Researcher: The target is a DUF1652 domain-containing protein from Pseudomonas, possibly just one domain of it. The site is mainly helical, bordered by strand and loop residues.

Target sequence: MTVNTYQAAEEAVKTLEKSFAPLRCVAEVWDYGERIRFRIFDGDDEPLLTVEEIVRKRFSQPAELQAVISTARARLRELGNVLDERSD

Starting nanobody: QVQLQESGGGLVQPGGSLRLSCAASGSTFSTIVIGWYRQDPGKGRELVALIDTDGSTDYAGSVKGRFTISRDNAKNTVYLEMSSLKPEDTAVYYCNAADIYNIDSDNGFWGQGTQVTVSS

This is the structural model for those sequences.
Amino acid sequence: MTVNTYQAAEEAVKTLEKSFAPLRCVAEVWDYGERIRFRIFDGDDEPLLTVEEIVRKRFSQPAELQAVISTARARLRELGNVLDERSD
Amino acid sequence: QVQLQESGGGLVQPGGSLRLSCAASGSTFSTIVIGWYRQDPGKGRELVALIDTDGSTDYAGSVKGRFTISRDNAKNTVYLEMSSLKPEDTAVYYCNAADIYNIDSDNGFWGQGTQVTVSS
């Protein structure tokens, strides 16, 4: 059942990439499924925020991942961006 | 090194009200996103209410109109005012805090939890 090593990371990537609309988010898995890096870009494809490393503890638990997302959204707002409302 | 102290839980009758408090120390309060989560036995924690650094709020659909989250920056405290309580609101309630300048650190902090029980 080692397939699950990457499944949580890939699910977290999908969640992250839809969590910052209308801004574009690109997330990627590295370190054999143990880490995620994600970046959010402005309309000119310039990086607004880069989160270098989210470990399995944070991305494999829905409440922890939600806390990461909420924190990143707050930082983007502090930087002057407008975000769509969160969806459940 | 964020420390969270939760309080205000207890036993209440259906239709009753409670006010939960989450006092934070050990970090600059104005840069912290704080949320209330709850956990039923055998399930994961779920978001109940969230308050961003700018005071913007978000609520789970099941509590909209009944619960109000607020923050008092002078007291470094976030409140969850719960009204029209239902037996389904019975859970351990946890607060969570994270600093917007340390997103990629292990900076998510959880309180110890406070029990809310809604029963006759």

How do the two meet?

Modeller: All structures and outcomes here are computed, and none has been confirmed by experiment. Numbering is sequential along each chain, and residues are the binder's unless marked as the target's. In CDR3, I103 lies between target strand residues L49 and V51 and helix residues T71, A72 and R75, with I100 and Y101 alongside. In CDR2, D52 and D58 form salt bridges with target R77 and R86, respectively.

Researcher: In the first round, how do N96Y and G108R in CDR3 change affinity?

Modeller: They probably lower it. Y96 packs against target A67, which N96 only grazed. Unlike glycine, R108 pairs with target E64, but it also brings positive charge near target K57 and R58, and W110 loses its hydrogen bond to target E64. Repulsion may contribute, though neither mutation is isolated.

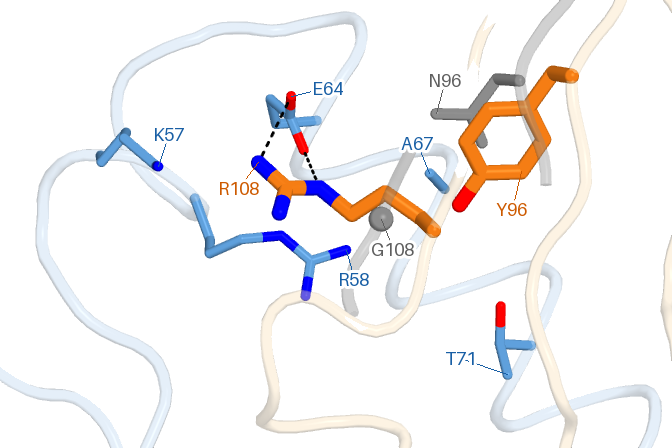
Close-up of G108R and N96Y near target K57, R58, E64, A67 and T71, with old side chains gray, new ones orange and target residues blue. In every panel, a dashed line is a polar contact in that particular model; the description keeps to bonds found in a majority of the models.

Researcher: What is your verdict on Y101N, I103R, D104E and S105V in CDR3: help, hindrance or neither?

Modeller: A large predicted hindrance. No reliable pose emerges, so only the old contacts can guide us. Y101 lay against target R75 and hydrogen-bonded to target E78, while I103 occupied a largely nonpolar patch. Arginine there, beside target R75, is a plausible culprit. The starting design remains the incumbent, our best so far.

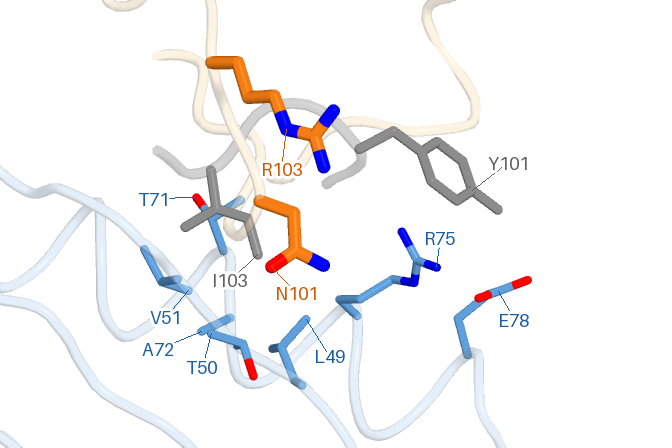
I103R and Y101N laid onto the earlier pose, near target L49, V51, T71, A72, R75 and E78.

Researcher: Can you tell me whether S56V in CDR2 improves or worsens binding?

Modeller: It is predicted to worsen it. The serine hydrogen-bonded to target R77, whereas valine has no hydroxyl and finds no steady contact in this setting. I103 also loses its packing against target R75.

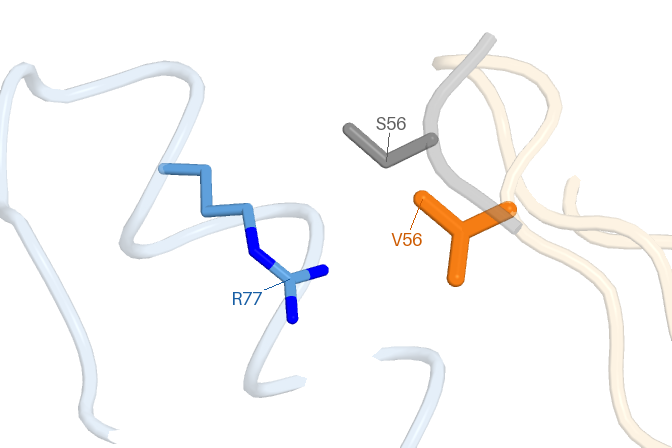
Close-up of S56V with target R77.

Researcher: What is the expected binding outcome of G108T?

Modeller: Probably diminished binding. Glycine brushed target R58, and threonine merely brushes target R58 and E64. The contacts don't explain the drop, although a branched side chain might restrict the backbone here.

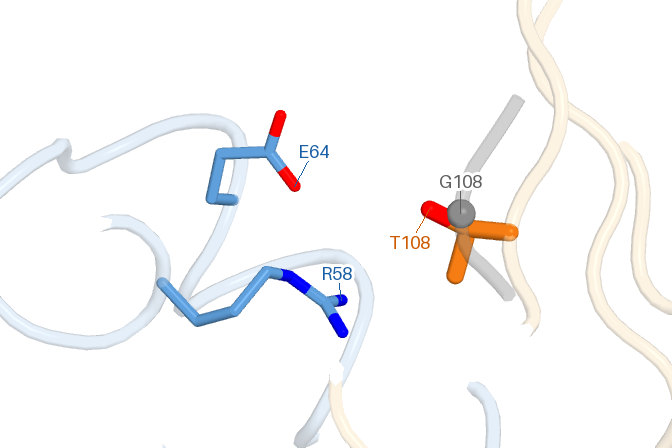
Close-up of G108T with target R58 and E64.

Researcher: Relative to the incumbent, is the variant with D54R, S56V and D58E in CDR2 and S105A in CDR3 tighter or looser?

Modeller: Tighter, by prediction, and it becomes the incumbent. D54 hardly reached target R77, but R54 packs against it and forms a salt bridge with target E78. V56 now also rests on target R77. A105 keeps the backbone hydrogen bond to target R58, while E58 gives up the salt bridge with target R86. Since S56V alone fared worse, its companions presumably offset it or change its surroundings.

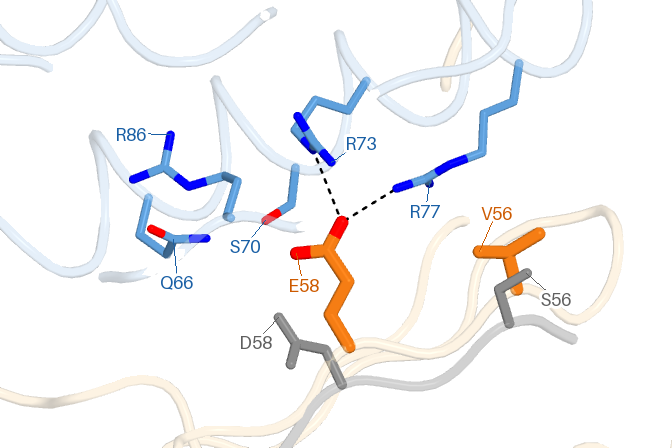
Close-up of D58E and S56V with target Q66, S70, R73, R77 and R86.

Researcher: How do V33L in CDR1, together with V56E, A105W and N107Q, change affinity?

Modeller: They probably lower it sharply, leaving no dependable pose. V33 sat at the edge of target T71 and A74, V56 against target R77, and A105 and N107 beside target R58. Larger side chains may crowd these places, but I can't single one out.

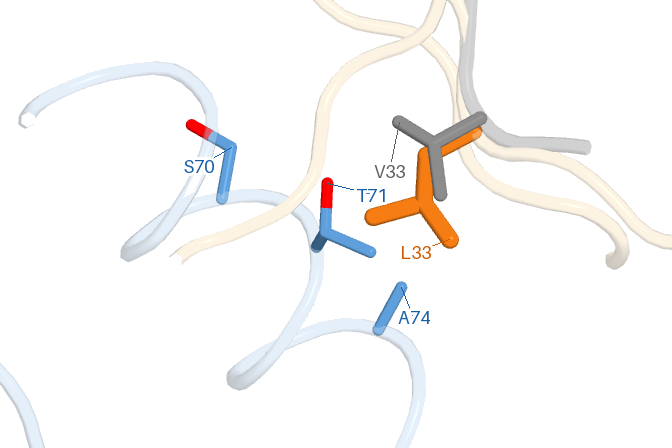
V33L laid onto the earlier pose, near target S70, T71 and A74.

Researcher: Are D52L, E58D, N96S and Y101Q a help, a hindrance or neither?

Modeller: A major hindrance in the prediction, again without a trustworthy pose. Leucine cannot replace D52's salt bridge with target R77, and glutamine lacks the ring that Y101 laid against target R75. Those look costlier than changing the lightly engaged E58 and N96, but that is inference.

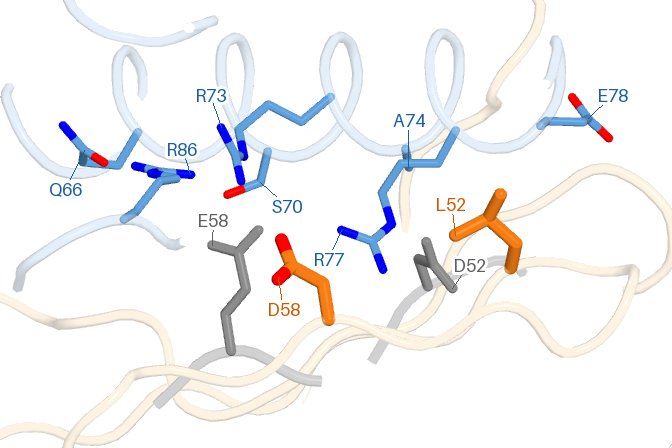
Close-up of D52L and E58D with target Q66, S70, R73, A74, R77, E78 and R86.

Researcher: Does A105Y improve or worsen binding?

Modeller: Neither; it is predicted to be about neutral, so the incumbent stays. Like alanine, tyrosine bonds to target R58 through its backbone, and the ring adds no packing. D106 gains a salt bridge with target K57 while I103 loses contacts with target R58 and R75, changes that may cancel.

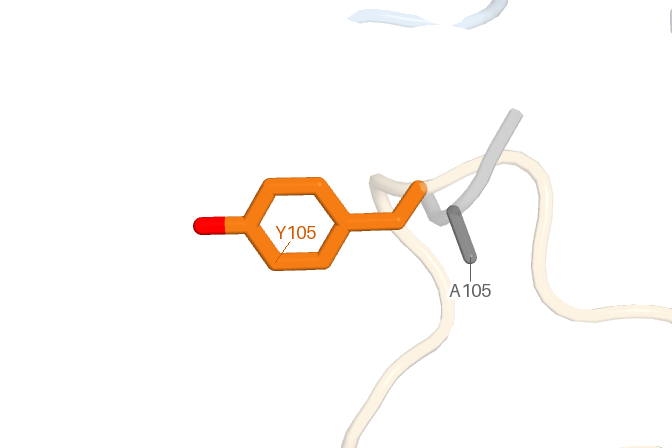
Close-up of A105Y, with no target residue near enough to be drawn.

Researcher: What is the expected outcome of T53P in CDR2 with N107E in CDR3?

Modeller: Probably improved binding, and both are carried forward. N107 only skimmed target K57 and R58, whereas E107 forms a salt bridge with target K57, suiting that positive patch. Proline gives up T53's hydrogen bond to target E78, and G108 gains a backbone bond to target E64. The new charge pair is an appealing explanation, but it isn't tested alone.

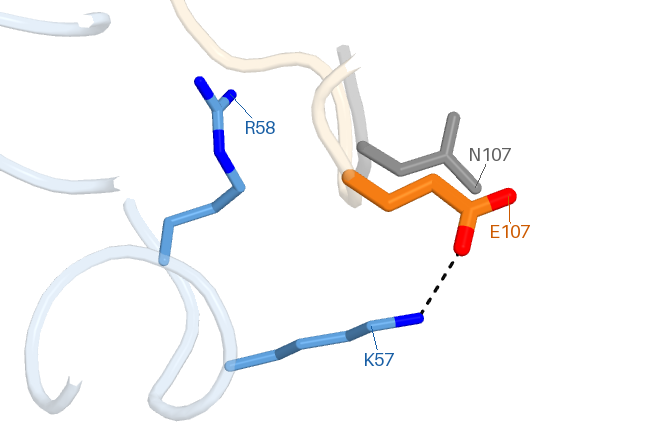
Close-up of N107E with target K57 and R58.

Researcher: Is the G108S variant tighter or looser than the incumbent?

Modeller: Tighter, as modelled, so it takes over. Serine keeps glycine's backbone hydrogen bond to target E64 and adds one from its hydroxyl. V33 settles against target S70 and T71, though A98 and I100 lose some packing. Threonine also has a hydroxyl yet fared worse, so serine's smaller size or the changed surroundings may matter.

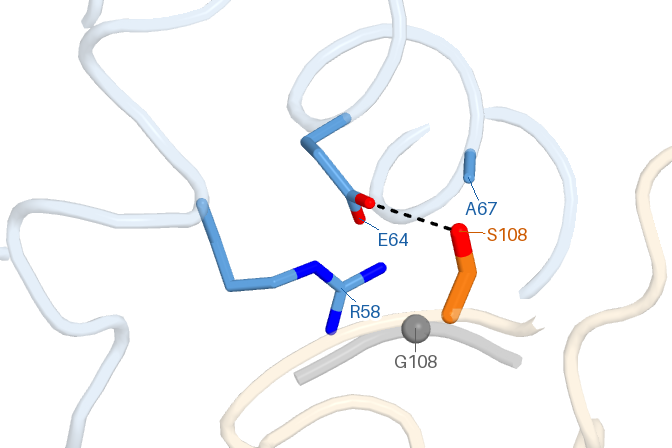
Close-up of G108S with target R58, E64 and A67.

Researcher: How do I100D and D104Q change affinity?

Modeller: They probably lower it greatly. I100 packed against target T71 and R75, but aspartate holds no steady contact. Q104 engages more than D104 did, reaching target V51 and the backbone of target E52, while V33 loses its packing. Losing the hydrophobic side chain at 100 seems the likelier cause.

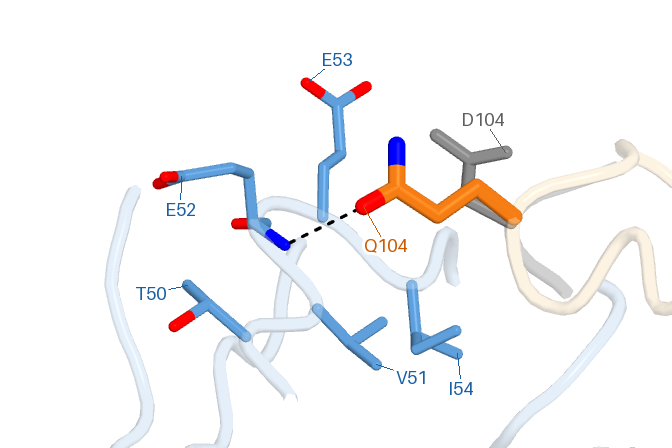
Close-up of D104Q with target T50, V51, E52, E53 and I54.

Researcher: What is your verdict on A98V, D99R, D104E and A105S, all in CDR3?

Modeller: A predicted hindrance. V98 adds packing on target A67 and T71, E104 reaches target V51 and E52, and R99 stays as peripheral as D99. However, S105 loses the backbone bond to target R58, and V33 and framework L47 lose their packing. The local gains may come at the expense of the overall fit.

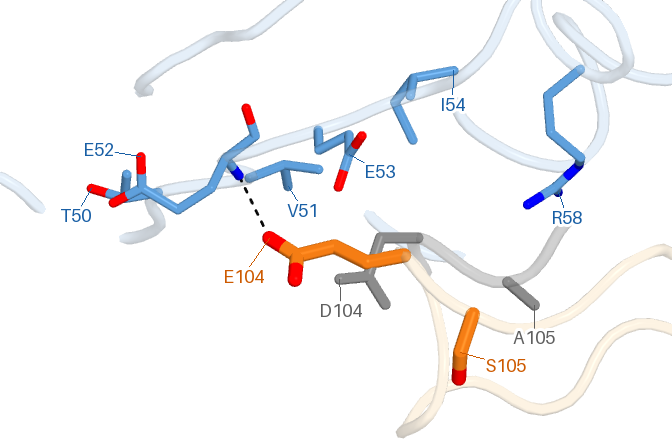
Close-up of D104E and A105S with target T50, V51, E52, E53, I54 and R58.

Researcher: Can you tell me whether V56Y improves or worsens binding?

Modeller: Neither; the prediction is about level, and valine stays. Both side chains rest against target R77, so the position seems to accept a ring without profiting from it.

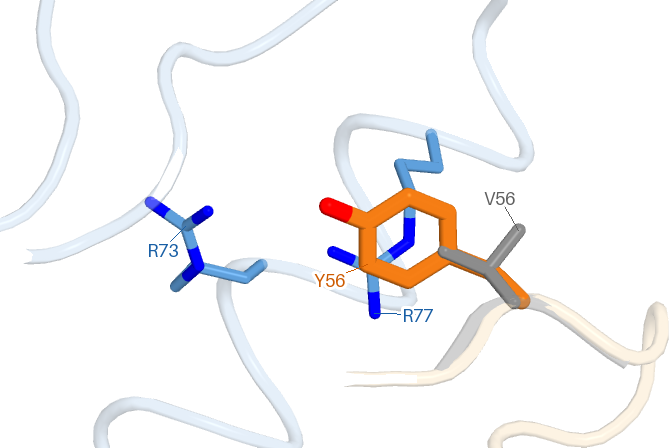
Close-up of V56Y with target R73 and R77.

Researcher: What is the expected binding outcome of I103F?

Modeller: Probably diminished binding. Phenylalanine retains packing on target V51, T71 and A72, but loses target L49 and R75 and the backbone bond to target R58. Y101 also lets go of target E78. The patch appears to need isoleucine's shape as well as its hydrophobicity.

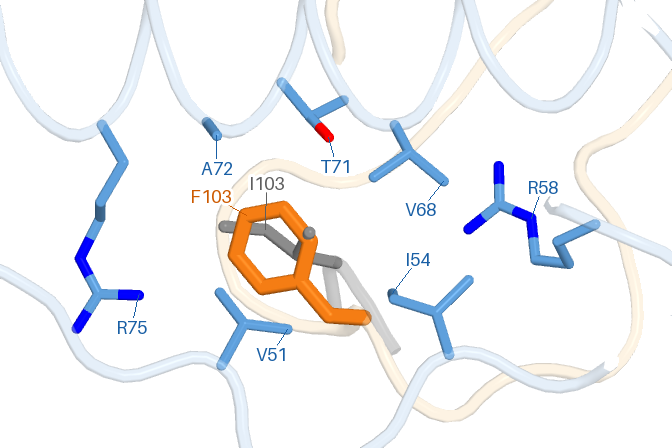
Close-up of I103F with target V51, I54, R58, V68, T71, A72 and R75.

Researcher: Is the variant with V33A, Y59L, D99Y and A105I tighter or looser than the incumbent?

Modeller: Much looser, by prediction. Alanine is too short to keep V33's packing on target S70 and T71. L59 drops a faint contact with target D88, Y99 adds nothing, and I105 keeps the backbone bond to target R58. E107 also loses its salt bridge with target K57, so the blame may be shared.

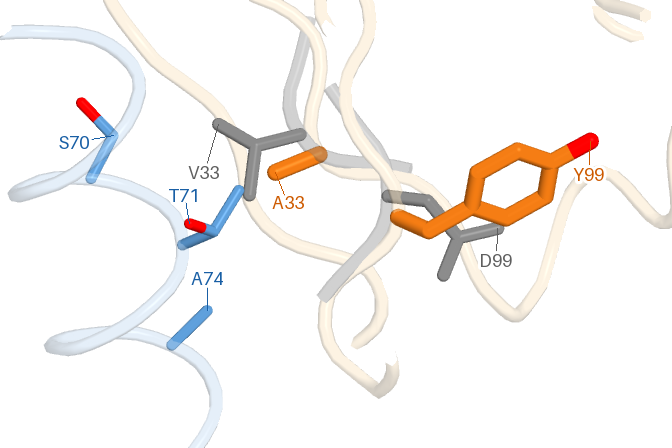
Close-up of V33A and D99Y with target S70, T71 and A74.

Researcher: How do E58R, Y59F, D99Y and S108N change affinity?

Modeller: They probably lower it steeply, and no credible pose remains. In the incumbent, E58 forms salt bridges with target R73 and R77, so arginine would swap attraction for repulsion. S108N also replaces the hydroxyl that bonded to target E64. Either could matter more than the peripheral changes at 59 and 99.

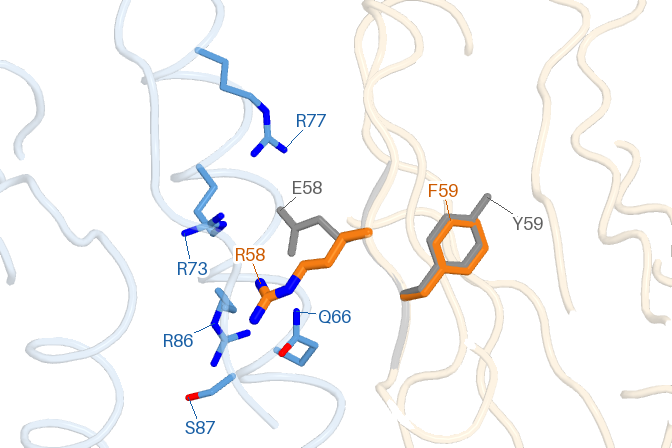
E58R and Y59F laid onto the earlier pose, near target Q66, R73, R77, R86 and S87.

Researcher: Are I100L and D104N a help, a hindrance or neither?

Modeller: A hindrance, as computed. Leucine keeps its contacts with target R75 but trades target T71 for A74, and V33 slips off target S70. N104 remains as marginal as D104, which suggests, without isolating it, that branching at 100 matters.

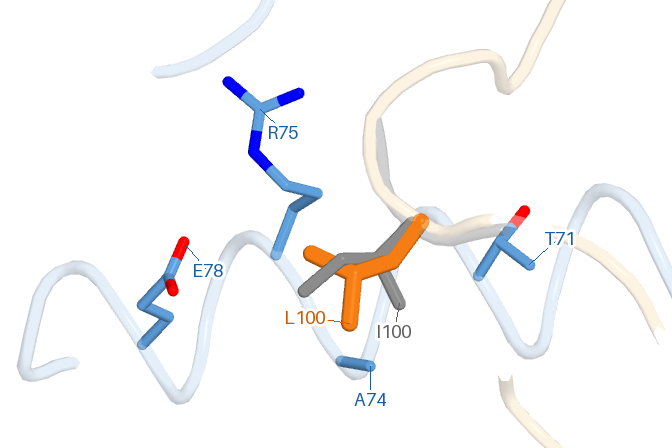
Close-up of I100L with target T71, A74, R75 and E78.

Researcher: Which design comes out best overall?

Modeller: The one carrying T53P, D54R, S56V, D58E, S105A, N107E and G108S. It has a confidently modelled interface and is predicted to bind far better than the start.

Final sequence: QVQLQESGGGLVQPGGSLRLSCAASGSTFSTIVIGWYRQDPGKGRELVALIDPRGVTEYAGSVKGRFTISRDNAKNTVYLEMSSLKPEDTAVYYCNAADIYNIDADESFWGQGTQVTVSS

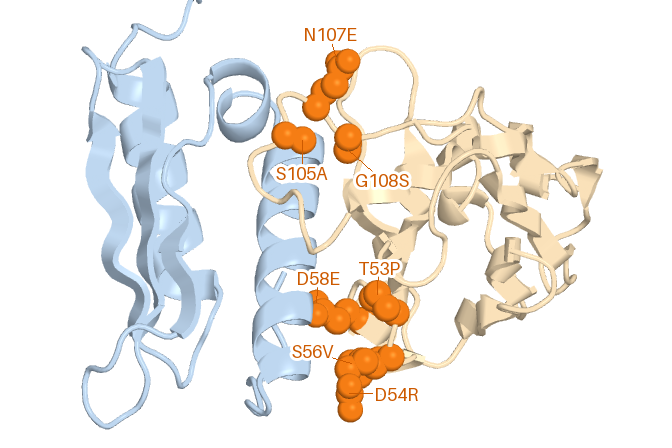
The whole final complex, with the target pale blue, the binder pale orange and side chains that differ from the start as orange spheres.

Researcher: What does this target want from a binder?

Modeller: The predictions favor branched hydrophobic side chains against its helix and strand: I103 in the patch around target L49, V51 and A72, I100 on target T71 and R75, and V33 on target S70 and T71. Y101 adds a ring against target R75 and a hydrogen bond to target E78.

Around that core, they favor acids facing the target's positive residues: D52 and E58 toward its R77 and R73, and E107 toward its K57. Small, polar S108 and framework W110 hydrogen-bond to target E64. Position 56 takes valine or tyrosine, and position 105, which binds through its backbone, takes alanine or tyrosine.

They disfavor phenylalanine at 103. With less certainty, since these mutations come in groups, they also disfavor charging or reshaping the hydrophobic core, removing the acid at 52, and placing arginine at 58 or 108, close to the target's own positive charges.